User: The target is ribonuclease P protein component 2 from a Candidatus Woesearchaeota archaeon.

Target sequence: MKLLPSLKEKKRYITFEVLADEKISQNEAYNAVELNSKRYLGSLGMAKAGFLPMNIWKNNRGIIKVSNKEIDNMKASLPLIKNINNKNVIVRSLTVSGLLNKAKSYI

Starting nanobody, numbered sequentially: EVQLVESGGGLVQPGGSLRLSCVGSGRDVNFLARGWYRQAPGQEPEFLARIRLFTPAKYADSVKGRFTISRDLAKSTVYLQMDYLKPEDTAVYYCNAKDYITDEDAWGQGTQVTVSS

Folding the sequences together gives this model.
């Protein structure tokens, strides 16, 4: 039986925000989100979520792409990030979008 | 849009105390840097105090030890407690909210503080 996983699974874009007293670099933020997501979901969970950093970064905001089925887990994981490169932060989702251009409008 | 409303200004005798309040409204105002400035006629605006999300309060040397900034997150309100007031503290006092990520500011309308016999 031939399986077409992309046809069975909708992807969503999560626009996330890093609240901090200062700007956080793109590399620092995406590394922290990826590491945190891997710790929360595990390697298998990351693969099932199809976790993809979109590498779009402005005003301490970025975008990740994940499976529709993993949105709630991903959103719940973001606040577990308390520190990025010795800087105190609060990380949270701003919105979830079906289209990348819509997600970008929140940056 | 962040909006700030100041209160608590007035006339006070030298050596007295006064507490200014700055009520904030708008999305996420509690996550912004909040501060106080003052301006006397014919003078440049002067930074007084600032409180940030994680960073301890910062004070200008001219008021350190006499002025205290604090906040009540439940009320989205920032205070400036001013003790041992002097005539040279006479000015219009402004509160400020600053987003250091976007470099955008919001300002209150100003409240007059007059220290005089």

All structures and outcomes here come from prediction, not from measurement.

The first step is F31N in the binder's CDR1, where F31 rests against target L19 and I90. How is the variant predicted to fare against the starting design?

Expert: It fares better and becomes the incumbent. N31 still touches L19 and hydrogen-bonds to the target backbone at V18 and A20, probably because a small amide suits an exposed strand edge. The pose shifts, bringing binder R27 onto target N59 and R61, while binder D28 loses its salt bridge to target R92.

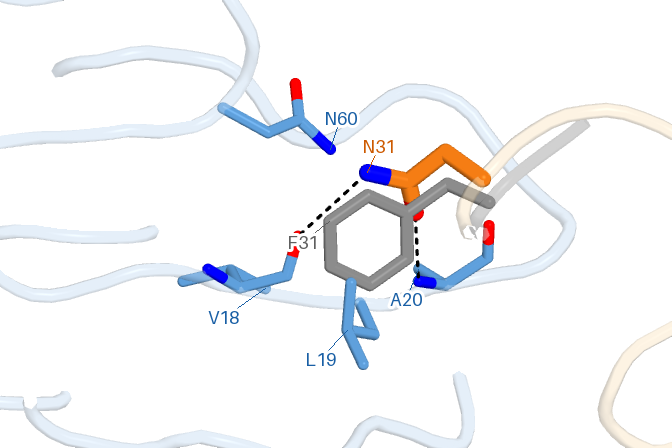
F31N near target V18, L19 and A20, with the old binder overlaid on the new pose (old side chain gray, new orange, target blue). Here and below, any dashes link polar atoms that lie close in one sampled model; the discussion ignores those that don't recur across predictions.

User: Next is D28F/L53F/Y100F. D28 grazes target N59, L53 in CDR2 contacts L19, A20 and the backbone-bonded D21, and Y100 in CDR3 has no stable partner. Does predicted binding rise?

Expert: No, it falls sharply, and no reliable pose emerges. A ring at 53 might crowd the target, but the three replacements cannot be separated.

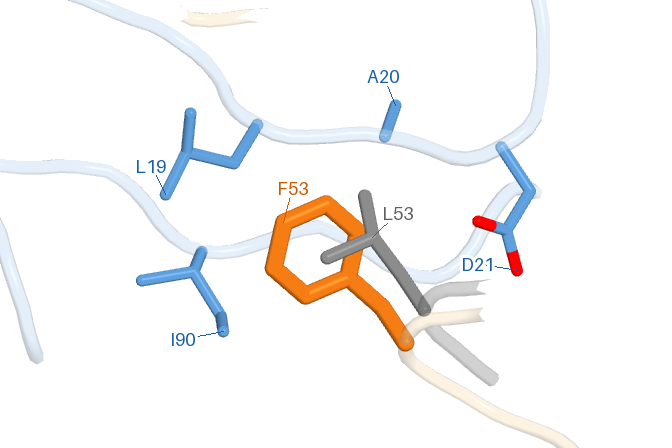
L53F beside target L19, A20, D21 and I90.

User: Does Y100L alone, at that unengaged position, leave predicted binding intact?

Expert: Yes, essentially untouched, so the incumbent stays. Leucine finds no lasting contact either, which suggests the ring contributes little.

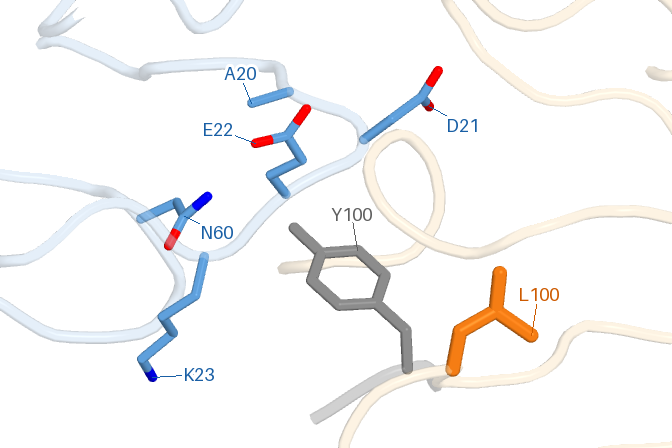
Y100L with target A20, D21, E22, K23 and N60.

User: F54 in CDR2 lies against target N88, V89 and I90, and its backbone hydrogen-bonds to D21. How does F54Y compare in the prediction?

Expert: It fares far worse, with no dependable pose. Only a hydroxyl is added, so the site may lack room or a partner for a polar tip on the ring.

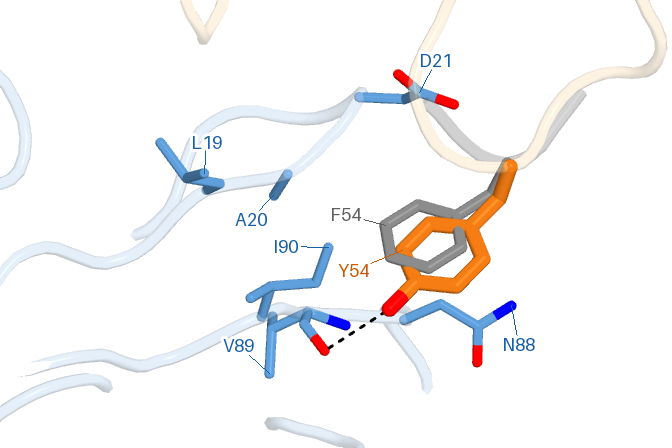
F54Y near target D21, N88, V89 and I90.

User: Neighbouring T55 also makes a backbone hydrogen bond to target D21. Is binding expected to rise after T55S?

Expert: No, it stays flat, and T55 is kept. Serine only brushes D21, so this contact seems dispensable.

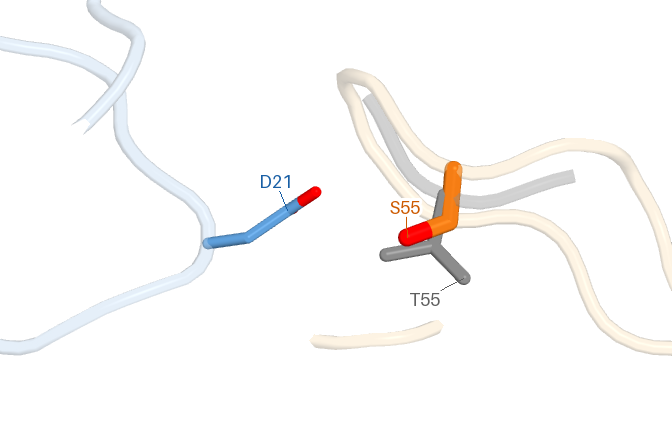
T55S beside target D21.

User: N31 bonds to the target backbone at V18 and A20 and touches L19. Does N31E leave modelled binding intact?

Expert: No, it impairs it greatly. E31 keeps L19 and forms a salt bridge with target R92, but the backbone bonds vanish, the pose shifts, and binder R27 leaves target N59 and R61. Glutamate cannot donate hydrogen bonds as asparagine does, and the new charge pair apparently fails to compensate.

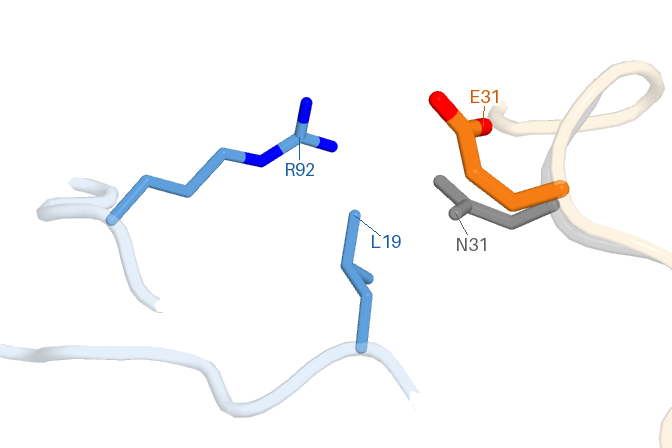
N31E with target L19 and R92, the old binder overlaid on the new pose.

User: Now L53T/F54W/Y100F. L53 covers target L19 and A20, F54 covers N88 through I90, and Y100 is unengaged. How is this variant predicted to fare?

Expert: Far worse, without a credible pose. A polar residue at 53 or a larger ring at 54 could spoil the hydrophobic fit, though neither is tested alone.

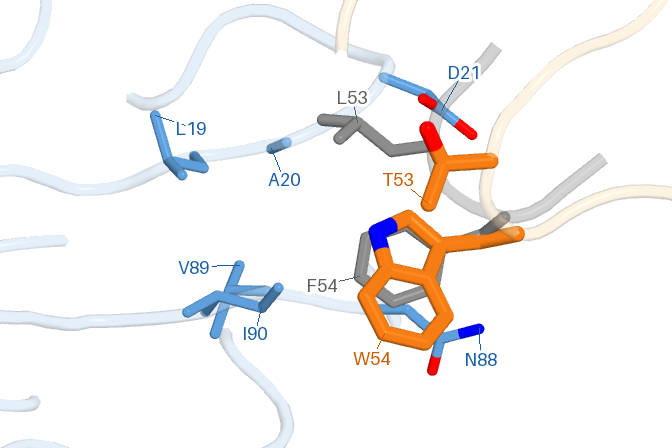
L53T/F54W near target L19, A20, D21, N88, V89 and I90.

User: R27 in CDR1 lies along target N59, R61, Y106 and I107, near R61's like charge. It makes a backbone hydrogen bond with R61 and bonds to the backbone of S105 and I107. Does computed binding rise after R27W?

Expert: No, it falls. Tryptophan keeps much of the packing and the R61 bond but loses the bonds to S105 and I107. Those may be worth more than relief from charge repulsion.

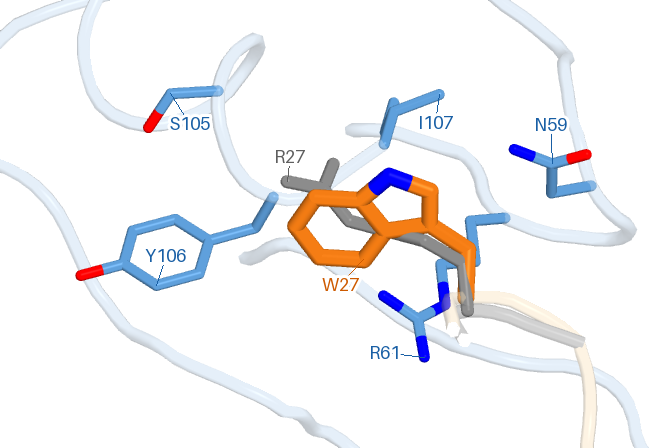
R27W with target N59, R61, S105, Y106 and I107.

User: R27D reverses the charge of that same arginine beside target R61. Does it leave predicted binding intact?

Expert: No, it impairs it, so R27 stays. Aspartate forms no salt bridge and merely skims N59. It is probably too short and polar to cover this surface.

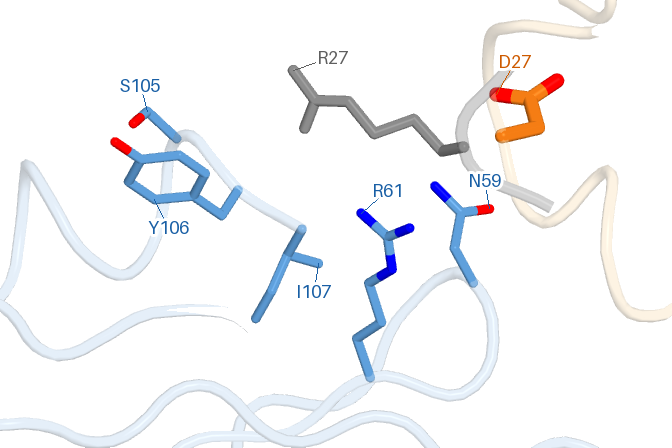
R27D with target N59, R61, S105, Y106 and I107.

User: The next step is R27I/N30D/L32R, all in CDR1. R27 has the contacts just described, N30 lightly touches target L19 and R92, and L32 has no steady partner. How does it compare in the model?

Expert: It fares better, and all three replacements enter the incumbent. I27 retains N59 and R61, including the backbone bond, while D30 rests on L19 and forms a salt bridge with R92. Binder R32 makes no lasting contact. Elsewhere, binder T55 gains a hydrogen bond to target D21, and framework L73 reaches target L19. The new salt bridge may offset arginine's lost bonds, but no replacement can be credited alone.

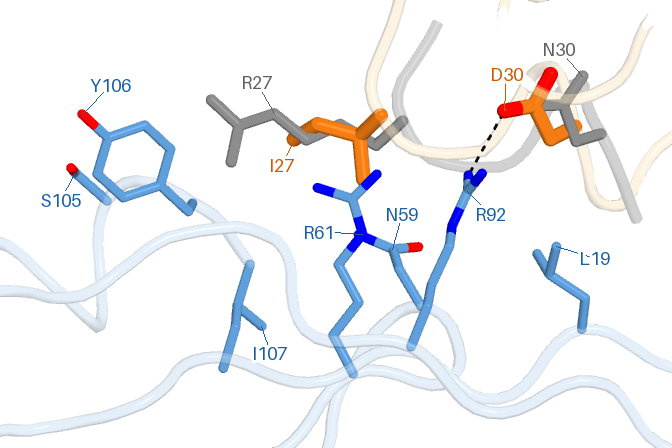
R27I/N30D near target L19, N59, R61, R92 and I107.

User: I101 in CDR3 has no stable target contact in this incumbent. Does predicted binding rise after I101T?

Expert: No, it stays flat, and I101 remains. Threonine is equally unengaged, which likely explains why the added polarity changes little.

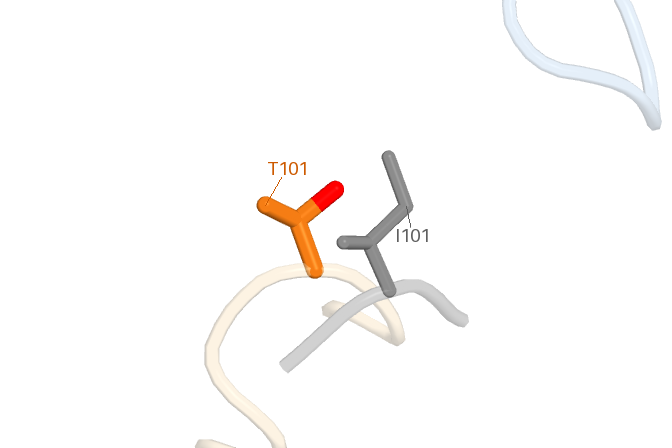
I101T, with no target residue close enough to draw.

User: Consider G26D/D30W/N31V. G26 has no steady partner, D30 pairs with target R92, and N31 bonds to the V18 and A20 backbone. Both also touch L19. Is binding expected to stay intact?

Expert: No, it is badly impaired. None of the new residues holds the target, and the pose shifts, parting binder I27 from target N59 and binder L73 from target L19. Removing the salt bridge and amide bonds together plausibly unseats CDR1.

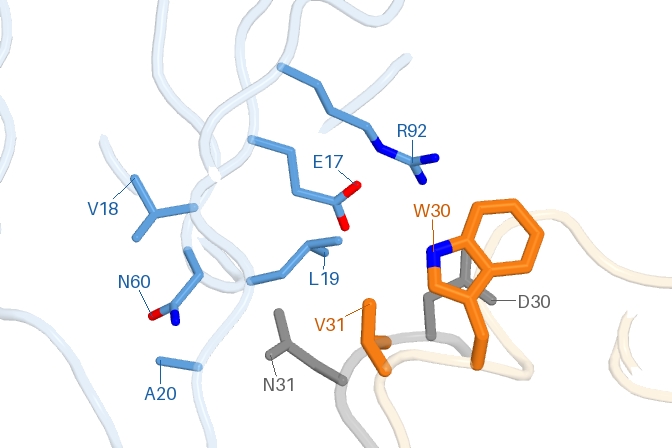
D30W/N31V near target E17, V18, L19, A20 and R92.

User: How is D30W alone predicted to fare, replacing just the aspartate that meets target L19 and R92?

Expert: It fares far worse. Tryptophan still touches L19, but the salt bridge goes, as do binder N31's bond to target V18 and binder L73's contact with L19. This suggests a small acid at 30 both pairs with R92 and lets its neighbours sit properly.

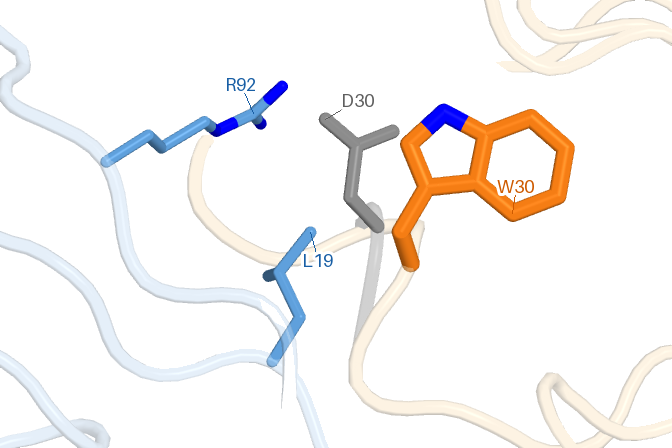
D30W with target L19 and R92.

User: In this incumbent, Y100 leans on target D21 and E22 and hydrogen-bonds to the E22 backbone. Does modelled binding rise after Y100N?

Expert: No, it stays flat, and tyrosine is retained. Asparagine only grazes A20 and D21, so tyrosine's contacts look incidental, consistent with Y100L.

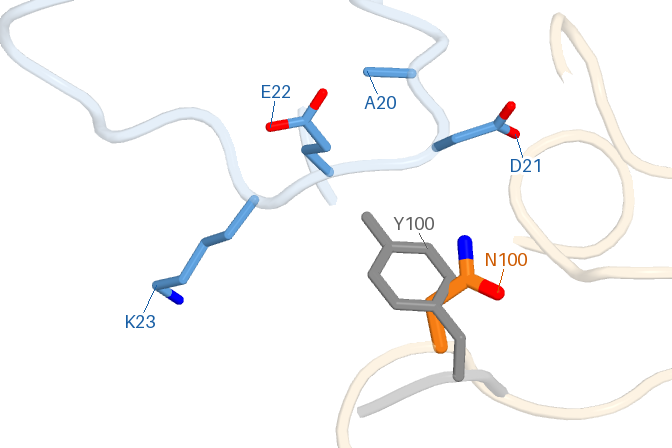
Y100N with target A20, D21, E22 and K23.

User: Then G26Y/R52G/F54Y. G26 is unengaged, R52 in CDR2 forms a salt bridge and a backbone-directed hydrogen bond with target D21, and F54 sits on N88 through I90. Does this leave predicted binding intact?

Expert: No, it impairs it severely, leaving no trustworthy pose. Glycine cannot pair with D21, but F54Y was already this damaging on an earlier incumbent, so the cost of R52G is unknown.

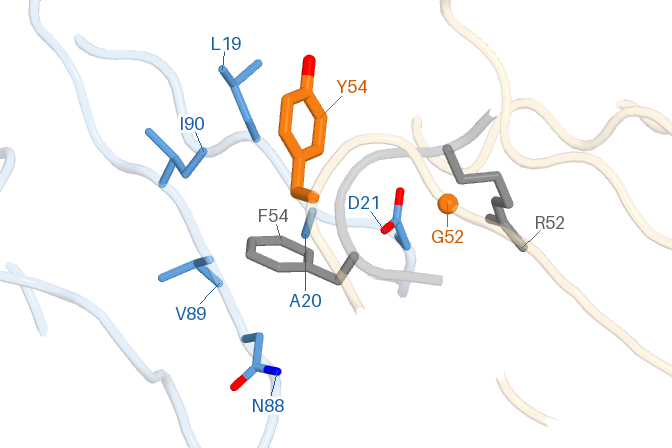
R52G/F54Y near target D21, N88, V89 and I90.

User: F54L puts an aliphatic side chain where the ring meets target N88, V89 and I90. How does it compare in the prediction?

Expert: It fares far worse. Leucine keeps N88, V89 and the backbone bond to D21 but loses I90, which binder L53 now touches instead. Together with F54Y, this suggests the site needs phenylalanine's particular size, flatness and nonpolar edge.

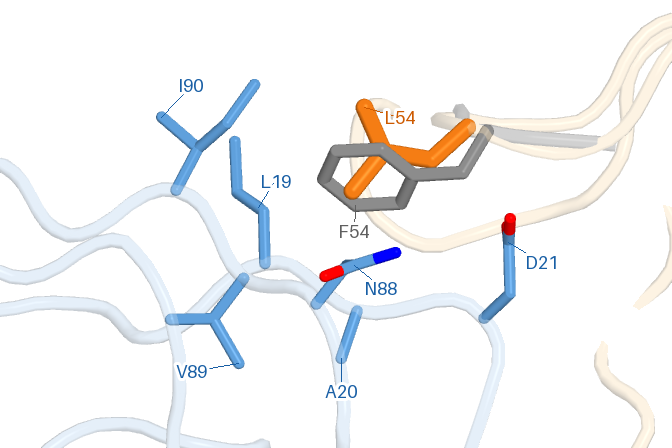
F54L near target D21, N88, V89 and I90.

User: D28 in CDR1 now has no consistent target contact. Is binding expected to rise after D28T?

Expert: Yes, it rises, and this becomes the incumbent. Threonine settles against target N59. Its methyl group may supply packing, and shedding an unpaired charge could also help.

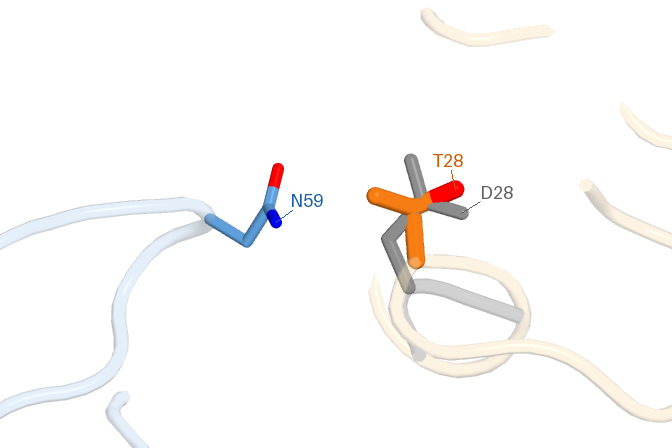
D28T beside target N59.

User: Does T28S/Y100F/I101T leave predicted binding intact? T28 rests on target N59, Y100 is again unengaged, and I101 now touches target K23.

Expert: Yes, essentially untouched, so the incumbent stands. S28 only brushes N59 and R61, neither F100 nor T101 holds the target, and binder I27 loses its backbone bond to R61. The contacts do not explain why these losses cost so little, but they caution against crediting threonine's methyl for the previous gain.

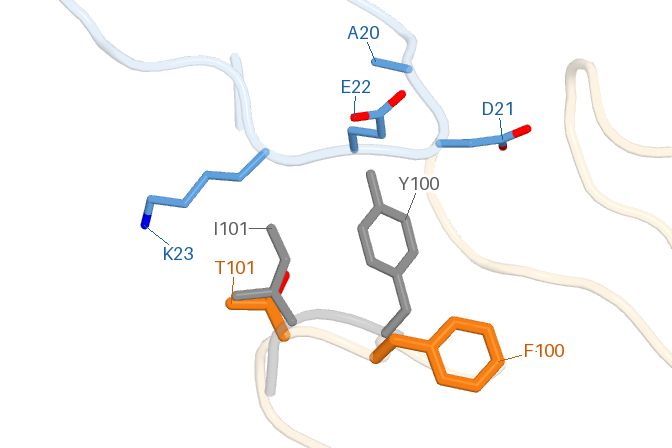
Y100F/I101T with target A20, D21, E22 and K23.

User: Which design is best overall?

Expert: It is the one carrying R27I/D28T/N30D/F31N/L32R, all in CDR1. Its predicted binding is far better than the starting design's, and the modelled interface is moderately confident.

Final sequence: EVQLVESGGGLVQPGGSLRLSCVGSGITVDNRARGWYRQAPGQEPEFLARIRLFTPAKYADSVKGRFTISRDLAKSTVYLQMDYLKPEDTAVYYCNAKDYITDEDAWGQGTQVTVSS

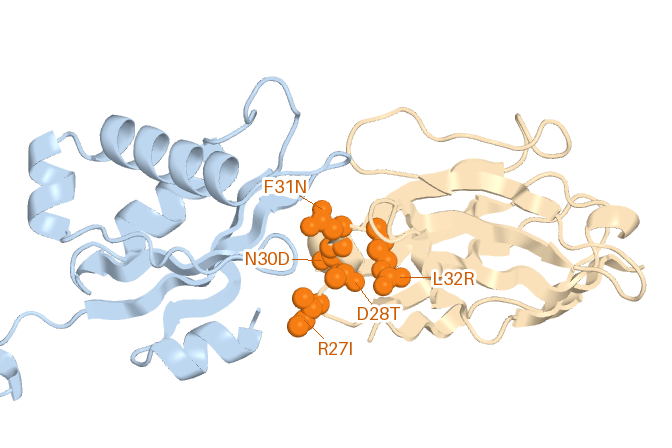
The final complex, target pale blue and binder pale orange, with changed side chains as orange spheres.

User: What does this target want from a binder?

Expert: The predictions favor a grip on target V18 through D21 from both CDR1 and CDR2. In CDR1, they favor asparagine at 31 to bond with the target backbone, and aspartate at 30 to pair with target R92. In CDR2, they favor phenylalanine at 54 against target N88 through I90. Binder R52 pairs with target D21 and binder L53 covers target L19 and A20, though neither is changed alone.

Near target N59 and R61, the best design has isoleucine at 27, adopted only in combination, and a small neutral residue at 28. Binder positions 55, 100 and 101 tolerate the replacements tried.

The predictions argue against tyrosine or leucine at 54, glutamate at 31, tryptophan at 30, and tryptophan or aspartate at 27. A nearby target arginine does not by itself justify an acid: the one at 30 keeps the surrounding contacts, whereas those at 27 and 31 give them up.